Side-chain swaps in a nanobody against FliW

The surface this nanobody covers on FliW, a flagellar assembly factor from Thalassospira, is a largely hydrophobic patch of strands and loops with a few charged residues around it. The binder starts out with CDR1 and CDR3 making backbone hydrogen bonds to the target, and CDR2 resting against aromatic loop residues.

Target sequence: MKTDQQEDAMATTTGPNTTTTDAVPSAVKLTTLFGEREFVWDKAIYFPAGLKGFPDHNVFALASFPGESGNAFLLMQCLTEPELAFIVAPYNLESDTIRPEHLEQAFAIHGIKKNDGAVLLIVTLHKPDDGPVSMSVNLRAPIIIDTGRQAAYQHHLPEAGGYSFHHELG

Starting nanobody: QVQLVESGGGLVRPGGSLRLSCAASGSDFIAIAMGWYRQAPGKQRELVARITFNGYTEYADSVKGRFTISRDNAKNAVYLQMNSLKPEDTAVYYCNAVFGSGSIKEYWGQGTQVTVSS

In silico complex, binder last:
Amino acid sequence: MKTDQQEDAMATTTGPNTTTTDAVPSAVKLTTLFGEREFVWDKAIYFPAGLKGFPDHNVFALASFPGESGNAFLLMQCLTEPELAFIVAPYNLESDTIRPEHLEQAFAIHGIKKNDGAVLLIVTLHKPDDGPVSMSVNLRAPIIIDTGRQAAYQHHLPEAGGYSFHHELG
Amino acid sequence: QVQLVESGGGLVRPGGSLRLSCAASGSDFIAIAMGWYRQAPGKQRELVARITFNGYTEYADSVKGRFTISRDNAKNAVYLQMNSLKPEDTAVYYCNAVFGSGSIKEYWGQGTQVTVSS
Repeated sequence: MKTDQQEDAMATTTGPNTTTTDAVPSAVKLTTLFGEREFVWDKAIYFPAGLKGFPDHNVFALASFPGESGNAFLLMQCLTEPELAFIVAPYNLESDTIRPEHLEQAFAIHGIKKNDGAVLLIVTLHKPDDGPVSMSVNLRAPIIIDTGRQAAYQHHLPEAGGYSFHHELG
Repeated sequence: QVQLVESGGGLVRPGGSLRLSCAASGSDFIAIAMGWYRQAPGKQRELVARITFNGYTEYADSVKGRFTISRDNAKNAVYLQMNSLKPEDTAVYYCNAVFGSGSIKEYWGQGTQVTVSS
């Protein structure tokens, strides 16, 4: 049921053990496909269950997507696997594109306080042979972030909402 | 399965111009970034210019103001307009494209020779 964005898991990763700061550097420098980036562990987001297709990749961080304007897109980079990253778009919680009750249920299931909840949508860039280029977001399985705990979950919304894995943005 | 096909290289006099082209085939997705690298004899491959799907560009300092990168997302194509060419621009130029989300994949063209000589 998940999108074709998910690939075979590549490498076994060793997630950080949060009890020992002497063994884990305060920052990590990664050579990403968008250049060298520095990430700090204190701002990392922990995914206890990983992402669909990547259950053993549990530590990610956000960075601005390369560009001079706006943060309509962010890079969500795995800190233990440099070739694992996602383009994500923040979801406006004032929007009705996702029914508010479905988000409230998602936050409640994960124990997320109302004021701590944030939502990211995975972006796909489409090039159909016949038709215009487009972008879509995964409305069916948003990333739900608990900003208070710095934890996140890829949550599957109810089928009754009719949410698409490839909701077109225009 | 993705293949990059380059064209536009050649021999040109100092001060001249060339336009490199590269198109990616075999994908249902837009490349998230495309660019050009070059490698001169005895030197390491270096980034010349890169452009993202949303239009952000990056240039090596040595080519700023002389080279212009552009792309056509519908064709998954990238172009490098090279003006005011100098002998030190002589190199093999390689097209590069980055695809995917999740497991990101990088693809390279075969290279096209650019020679700037009297």

Numbering runs sequentially along each chain, with no antibody scheme. All structures and binding changes here are computed, not measured. Each trial builds on the baseline, meaning the best design so far.

With V98L, predicted binding is much higher, and this becomes the baseline. In CDR3, Val98 reaches only the target's Leu33, while the longer leucine also meets Phe34. The binder's Ile104 picks up target Phe34 and Phe86 too, so the gain probably reflects a better-filled hydrophobic cluster.

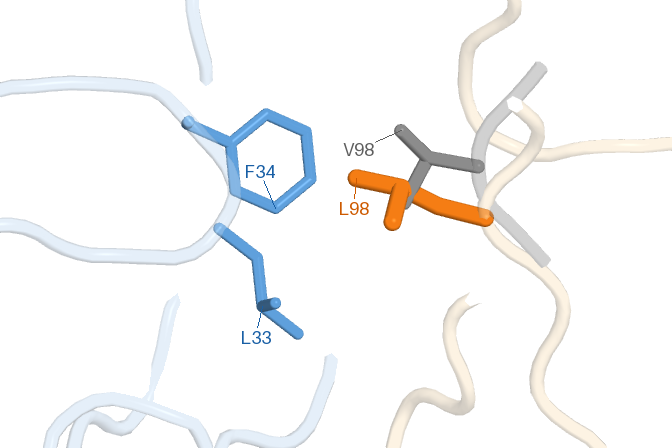
V98L beside target Leu33 and Phe34, with the old side chain gray, the new one orange and target residues blue. These views use one predicted model apiece and draw its polar contacts as dashes; the discussion ignores those that don't recur across predictions.

Judged against that baseline, F29Y with S101D improves predicted binding, and both carry forward. Tyr29 in CDR1 keeps the phenylalanine's contacts with target Thr124 and His126. In CDR3, Ser101 only grazes target Thr124 and His166, whereas aspartate hydrogen-bonds to both. Those bonds are a plausible cause, but neither swap is tested alone.

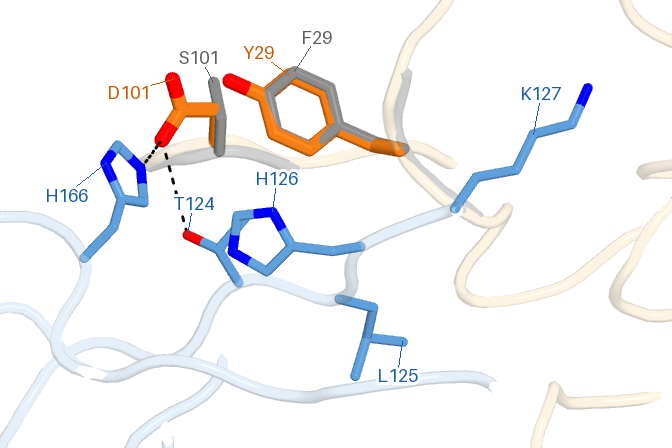
F29Y and S101D near target Thr124, His126 and His166.

Pairing T52L with S103F diminishes predicted affinity, so the baseline stands. Leu52 in CDR2 adds target Pro66 to the threonine's Phe65 contact, and Phe103 in CDR3 adds target Leu84 to the serine's Phe54 and Phe86. Extra contact evidently need not mean better fit, though the blame can't be assigned.

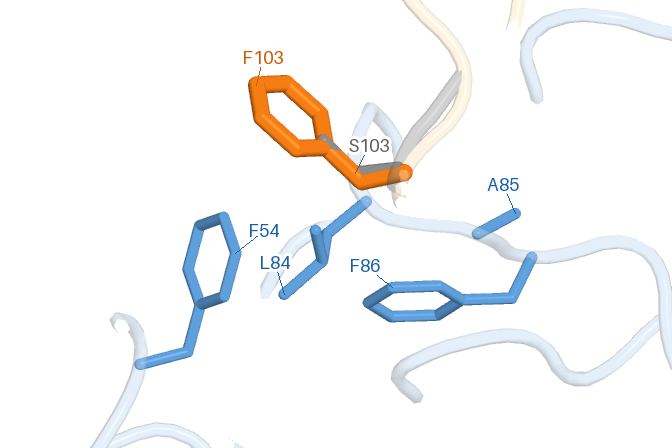
S103F with target Phe54, Leu84 and Phe86.

As a result of S103I alone, modelled affinity drops sharply, and serine stays. Isoleucine also adds target Leu84 while keeping Phe54 and Phe86. The contacts don't explain the loss, but this spot may be too tight for a bulky side chain.

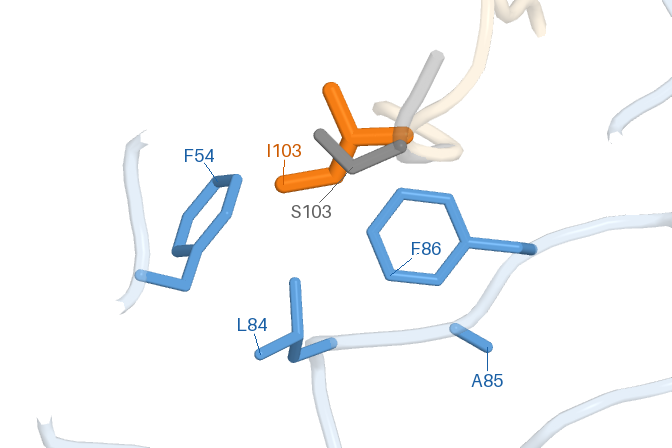
S103I with target Phe54, Leu84 and Phe86.

Combining I30E and G100D weakens predicted affinity, and neither is kept. Glu30 in CDR1 holds the backbone bond to target Leu125 but loses the isoleucine's contacts with His126 and Lys127. Where Gly100 in CDR3 only skims target Thr124, aspartate meets Ile87 and makes a backbone bond to Leu125. Either new charge could be costly in such greasy surroundings.

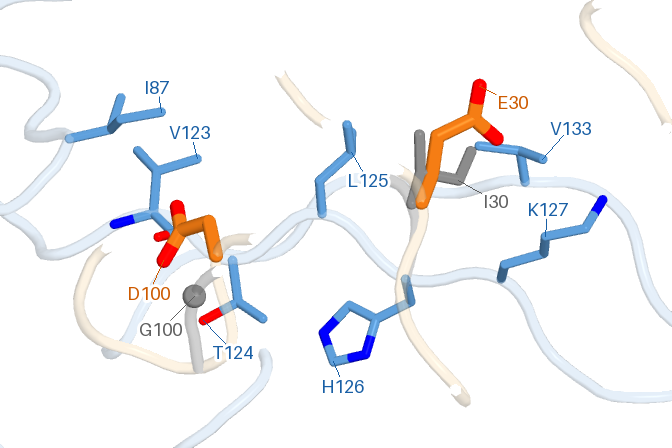
I30E and G100D among target Ile87, Leu125, His126, Lys127 and Val133.

The I30L variant is a keeper, predicted to bind better, and becomes the baseline. Leucine retains the backbone bond to target Leu125 and contact with Leu125, Lys127 and Val133, giving up His126. No new contact accounts for the gain; perhaps its different branching fits more comfortably.

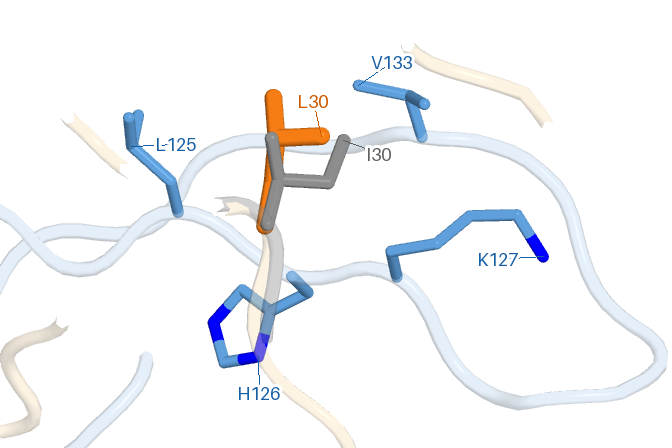
I30L against target Leu125, Lys127 and Val133.

For E58W, predicted binding is steady, so the baseline is unchanged. Glu58 in CDR2 just brushes target Phe34, and tryptophan finds no lasting partner. The binder's Arg50 shifts its hydrogen bond from the backbone of target Phe34 to that of Leu33, apparently an even trade.

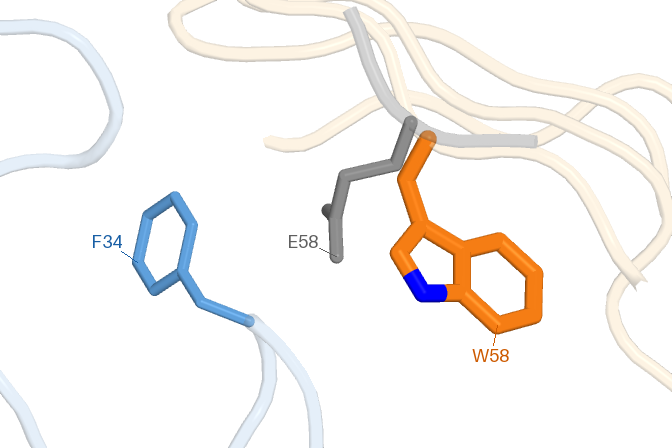
E58W near target Phe34.

Against the baseline, D101G with S103G diminishes predicted binding and is set aside. Gly101 forfeits the hydrogen bonds to target Thr124 and His166, and Gly103 keeps only faint contact with Phe54, Phe86 and their neighbours. Either loss could matter, as could a floppier CDR3.

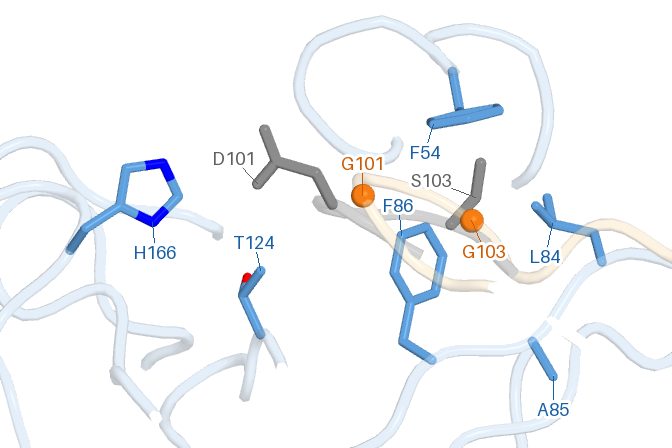
S103G and D101G with target Phe54, Phe86, Thr124 and His166.

Predicted affinity is retained with S27N, which is not adopted. Serine and asparagine alike hardly reach target Lys127 and Asp129, suggesting that this CDR1 position lies at the fringe of the interface.

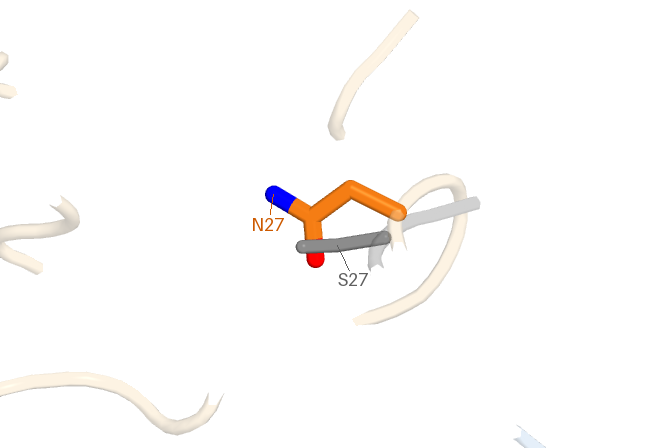
S27N, with no target residue close enough to draw.

With I104E, computed affinity decreases steeply, and isoleucine stays. Ile104 in CDR3 nestles among target Leu33, Phe34, Ala85 and Phe86 and makes a backbone bond to Ala85. Glutamate loses that bond and only grazes Leu33 and Glu83. A carboxylate likely suits neither the hydrophobic cluster nor the nearby acid.

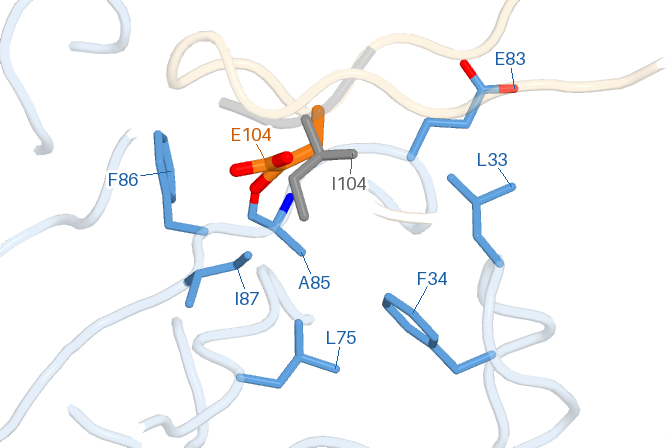
I104E among target Leu33, Phe34, Glu83, Ala85 and Phe86.

G100Y greatly weakens predicted affinity and is discarded. Gly100 sits lightly by target Thr124 and Leu125, while tyrosine presses against Phe86, Ile122 and Thr124. Next door, the binder's Asp101 loses its bond to Thr124, hinting that the ring disturbs the loop's seating.

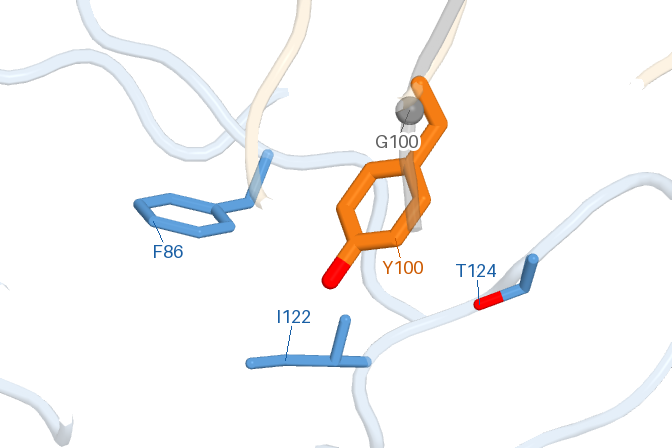
G100Y with target Phe86, Ile122 and Thr124.

The A33L variant brings no predicted gain or loss, so alanine remains. This CDR1 position goes from brushing target Phe34 to resting on it. The binder's Phe53 and Asn54, however, lose target Phe73 and Phe65 respectively, which may cancel the benefit.

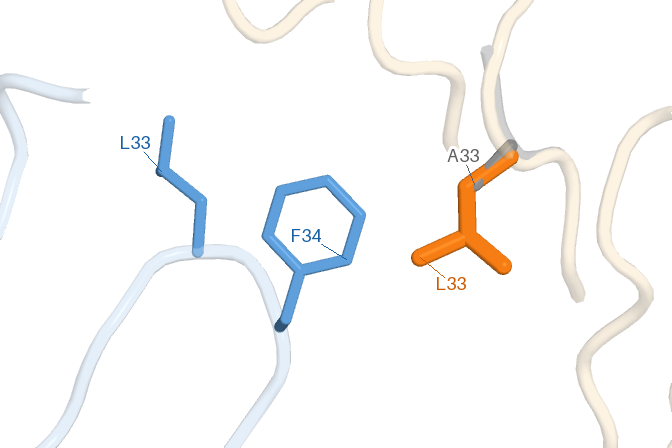
Binder swap A33L beside target Leu33 and Phe34.

For G100H, predicted binding is much lower, and glycine stays. Histidine gains target Phe86 and Ile87 and a hydrogen bond to the Val123 backbone, yet the binder's Asp101 again lets go of Thr124. Aspartate, tyrosine and histidine here all add contacts in designs that fare worse, so the loop may need glycine's small size or backbone freedom.

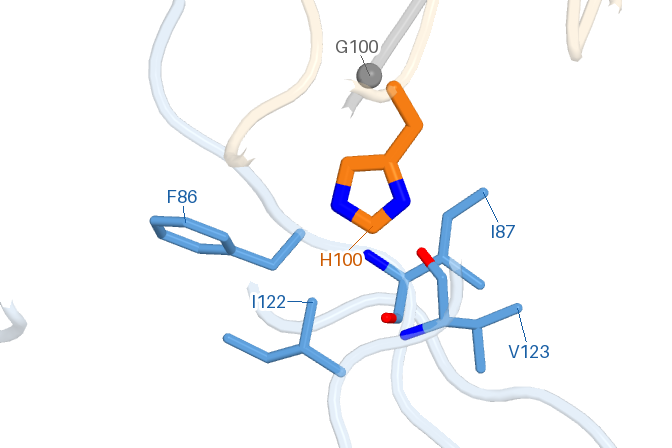
G100H with target Phe86, Ile87 and Val123.

Relative to the baseline, L30T with L98G greatly diminishes predicted binding, so both leucines remain. Thr30 keeps the backbone bond to target Leu125 and adds a bond to the His126 backbone, but no longer lies against Leu125 or Lys127. Gly98 loses target Phe34 and scarcely meets Leu33. The whole binder shifts, plausibly because both hydrophobic anchors go at once.

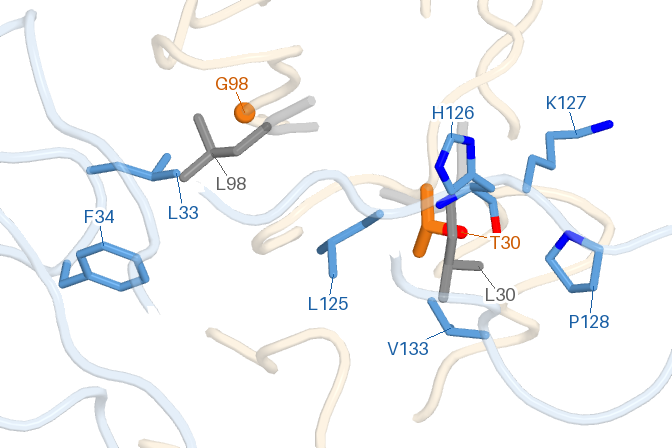
L30T and L98G with target Leu33, Phe34, Leu125, His126 and Val133.

Modelled affinity is about the same with N54M, and the baseline stands. In CDR2, asparagine's contact with target Phe65 and hydrogen bond to Glu68 give way to methionine's contact with Phe73. The binder's Asp101 loses Thr124 here too, so that bond alone is unlikely to explain the results at position 100.

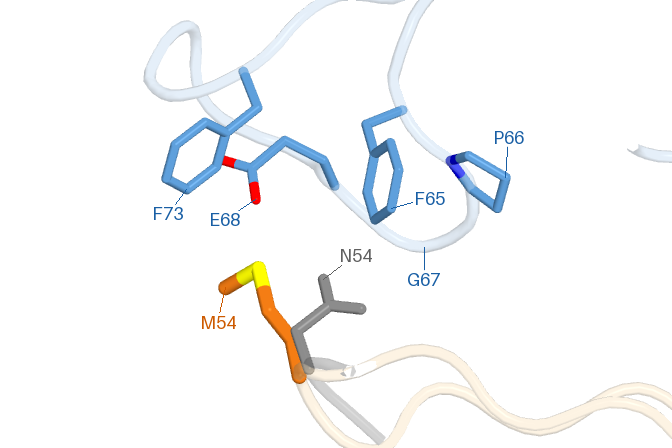
N54M near target Phe65, Glu68 and Phe73.

After S27T plus D101E, predicted affinity holds, and neither carries forward. Thr27 remains marginal, just grazing target Lys127. Glu101 rests against target His166 without the aspartate's hydrogen bonds, which again suggests those particular bonds are dispensable.

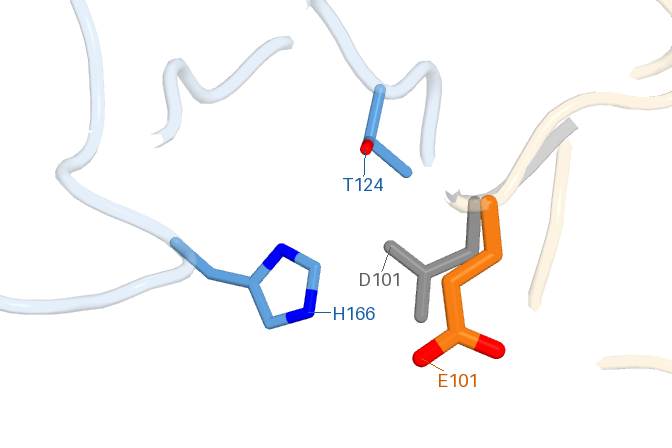
D101E with target Thr124 and His166.

D28E leaves predicted affinity as is, so aspartate stays. This CDR1 residue bonds to target Lys127 backbone to backbone, which glutamate does equally well.

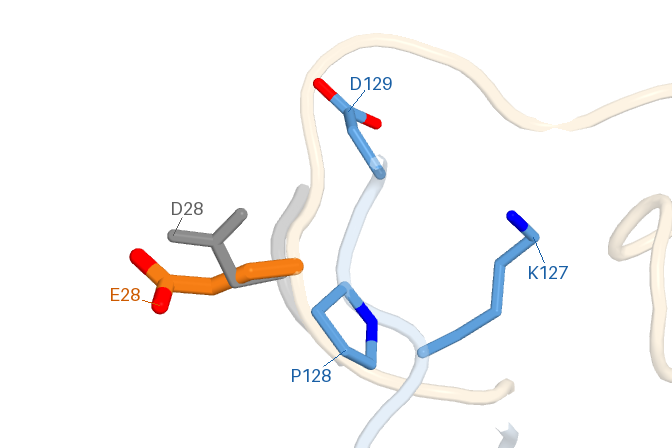
D28E near target Lys127, Pro128 and Asp129.

The D28W variant likewise shows no predicted gain or loss and is not kept. The backbone bond to target Lys127 survives, and the ring finds no partner. Removing the negative charge near target Asp129 brings no evident benefit, so this side chain seems to matter little.

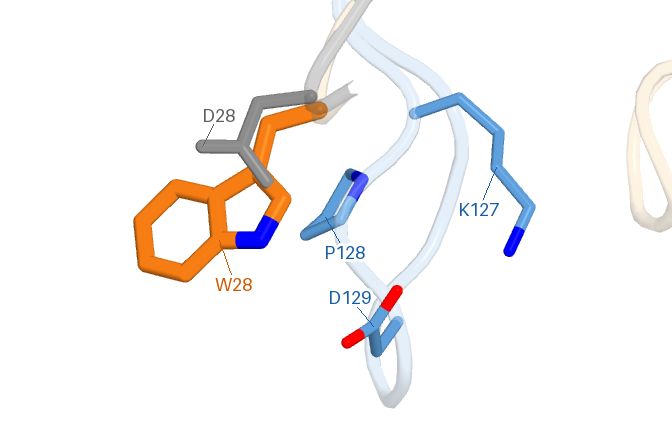
D28W near target Lys127, Pro128 and Asp129.

The best design overall carries F29Y, I30L, V98L and S101D. It is predicted to bind far better than the starting nanobody, with a confidently modelled interface.

Final nanobody: QVQLVESGGGLVRPGGSLRLSCAASGSDYLAIAMGWYRQAPGKQRELVARITFNGYTEYADSVKGRFTISRDNAKNAVYLQMNSLKPEDTAVYYCNALFGDGSIKEYWGQGTQVTVSS

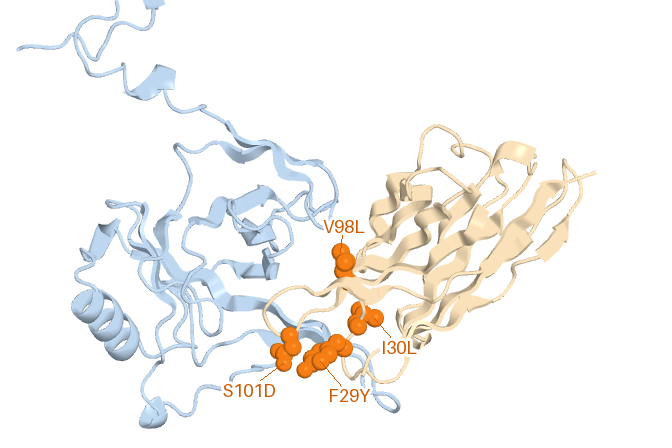
The final complex, with the target pale blue, the binder pale orange and side chains that differ from the start as orange spheres.

On this target, the predictions favor well-fitted aliphatic anchors: binder Leu98 and Ile104 against the target's Leu33 and Phe34, and binder Leu30 against Leu125 and Val133. Backbone bonds from binder positions 28, 30 and 104 to target Lys127, Leu125 and Ala85 frame those contacts. The binder's Ile32, Phe53 and Tyr56 cover the region around target Phe65, though they are never varied. Position 101 does well with an acid near target His166, and 29 with an aromatic ring by Thr124, although neither preference is isolated.

The predictions also favor keeping glycine at binder position 100 and serine at 103. Avoid bulk at either, avoid a negative charge at 104, and be wary of making 30 polar or stripping the side chain from 98. Binder positions 27, 28, 33, 54 and 58 tolerate the swaps tried but offer no predicted gain.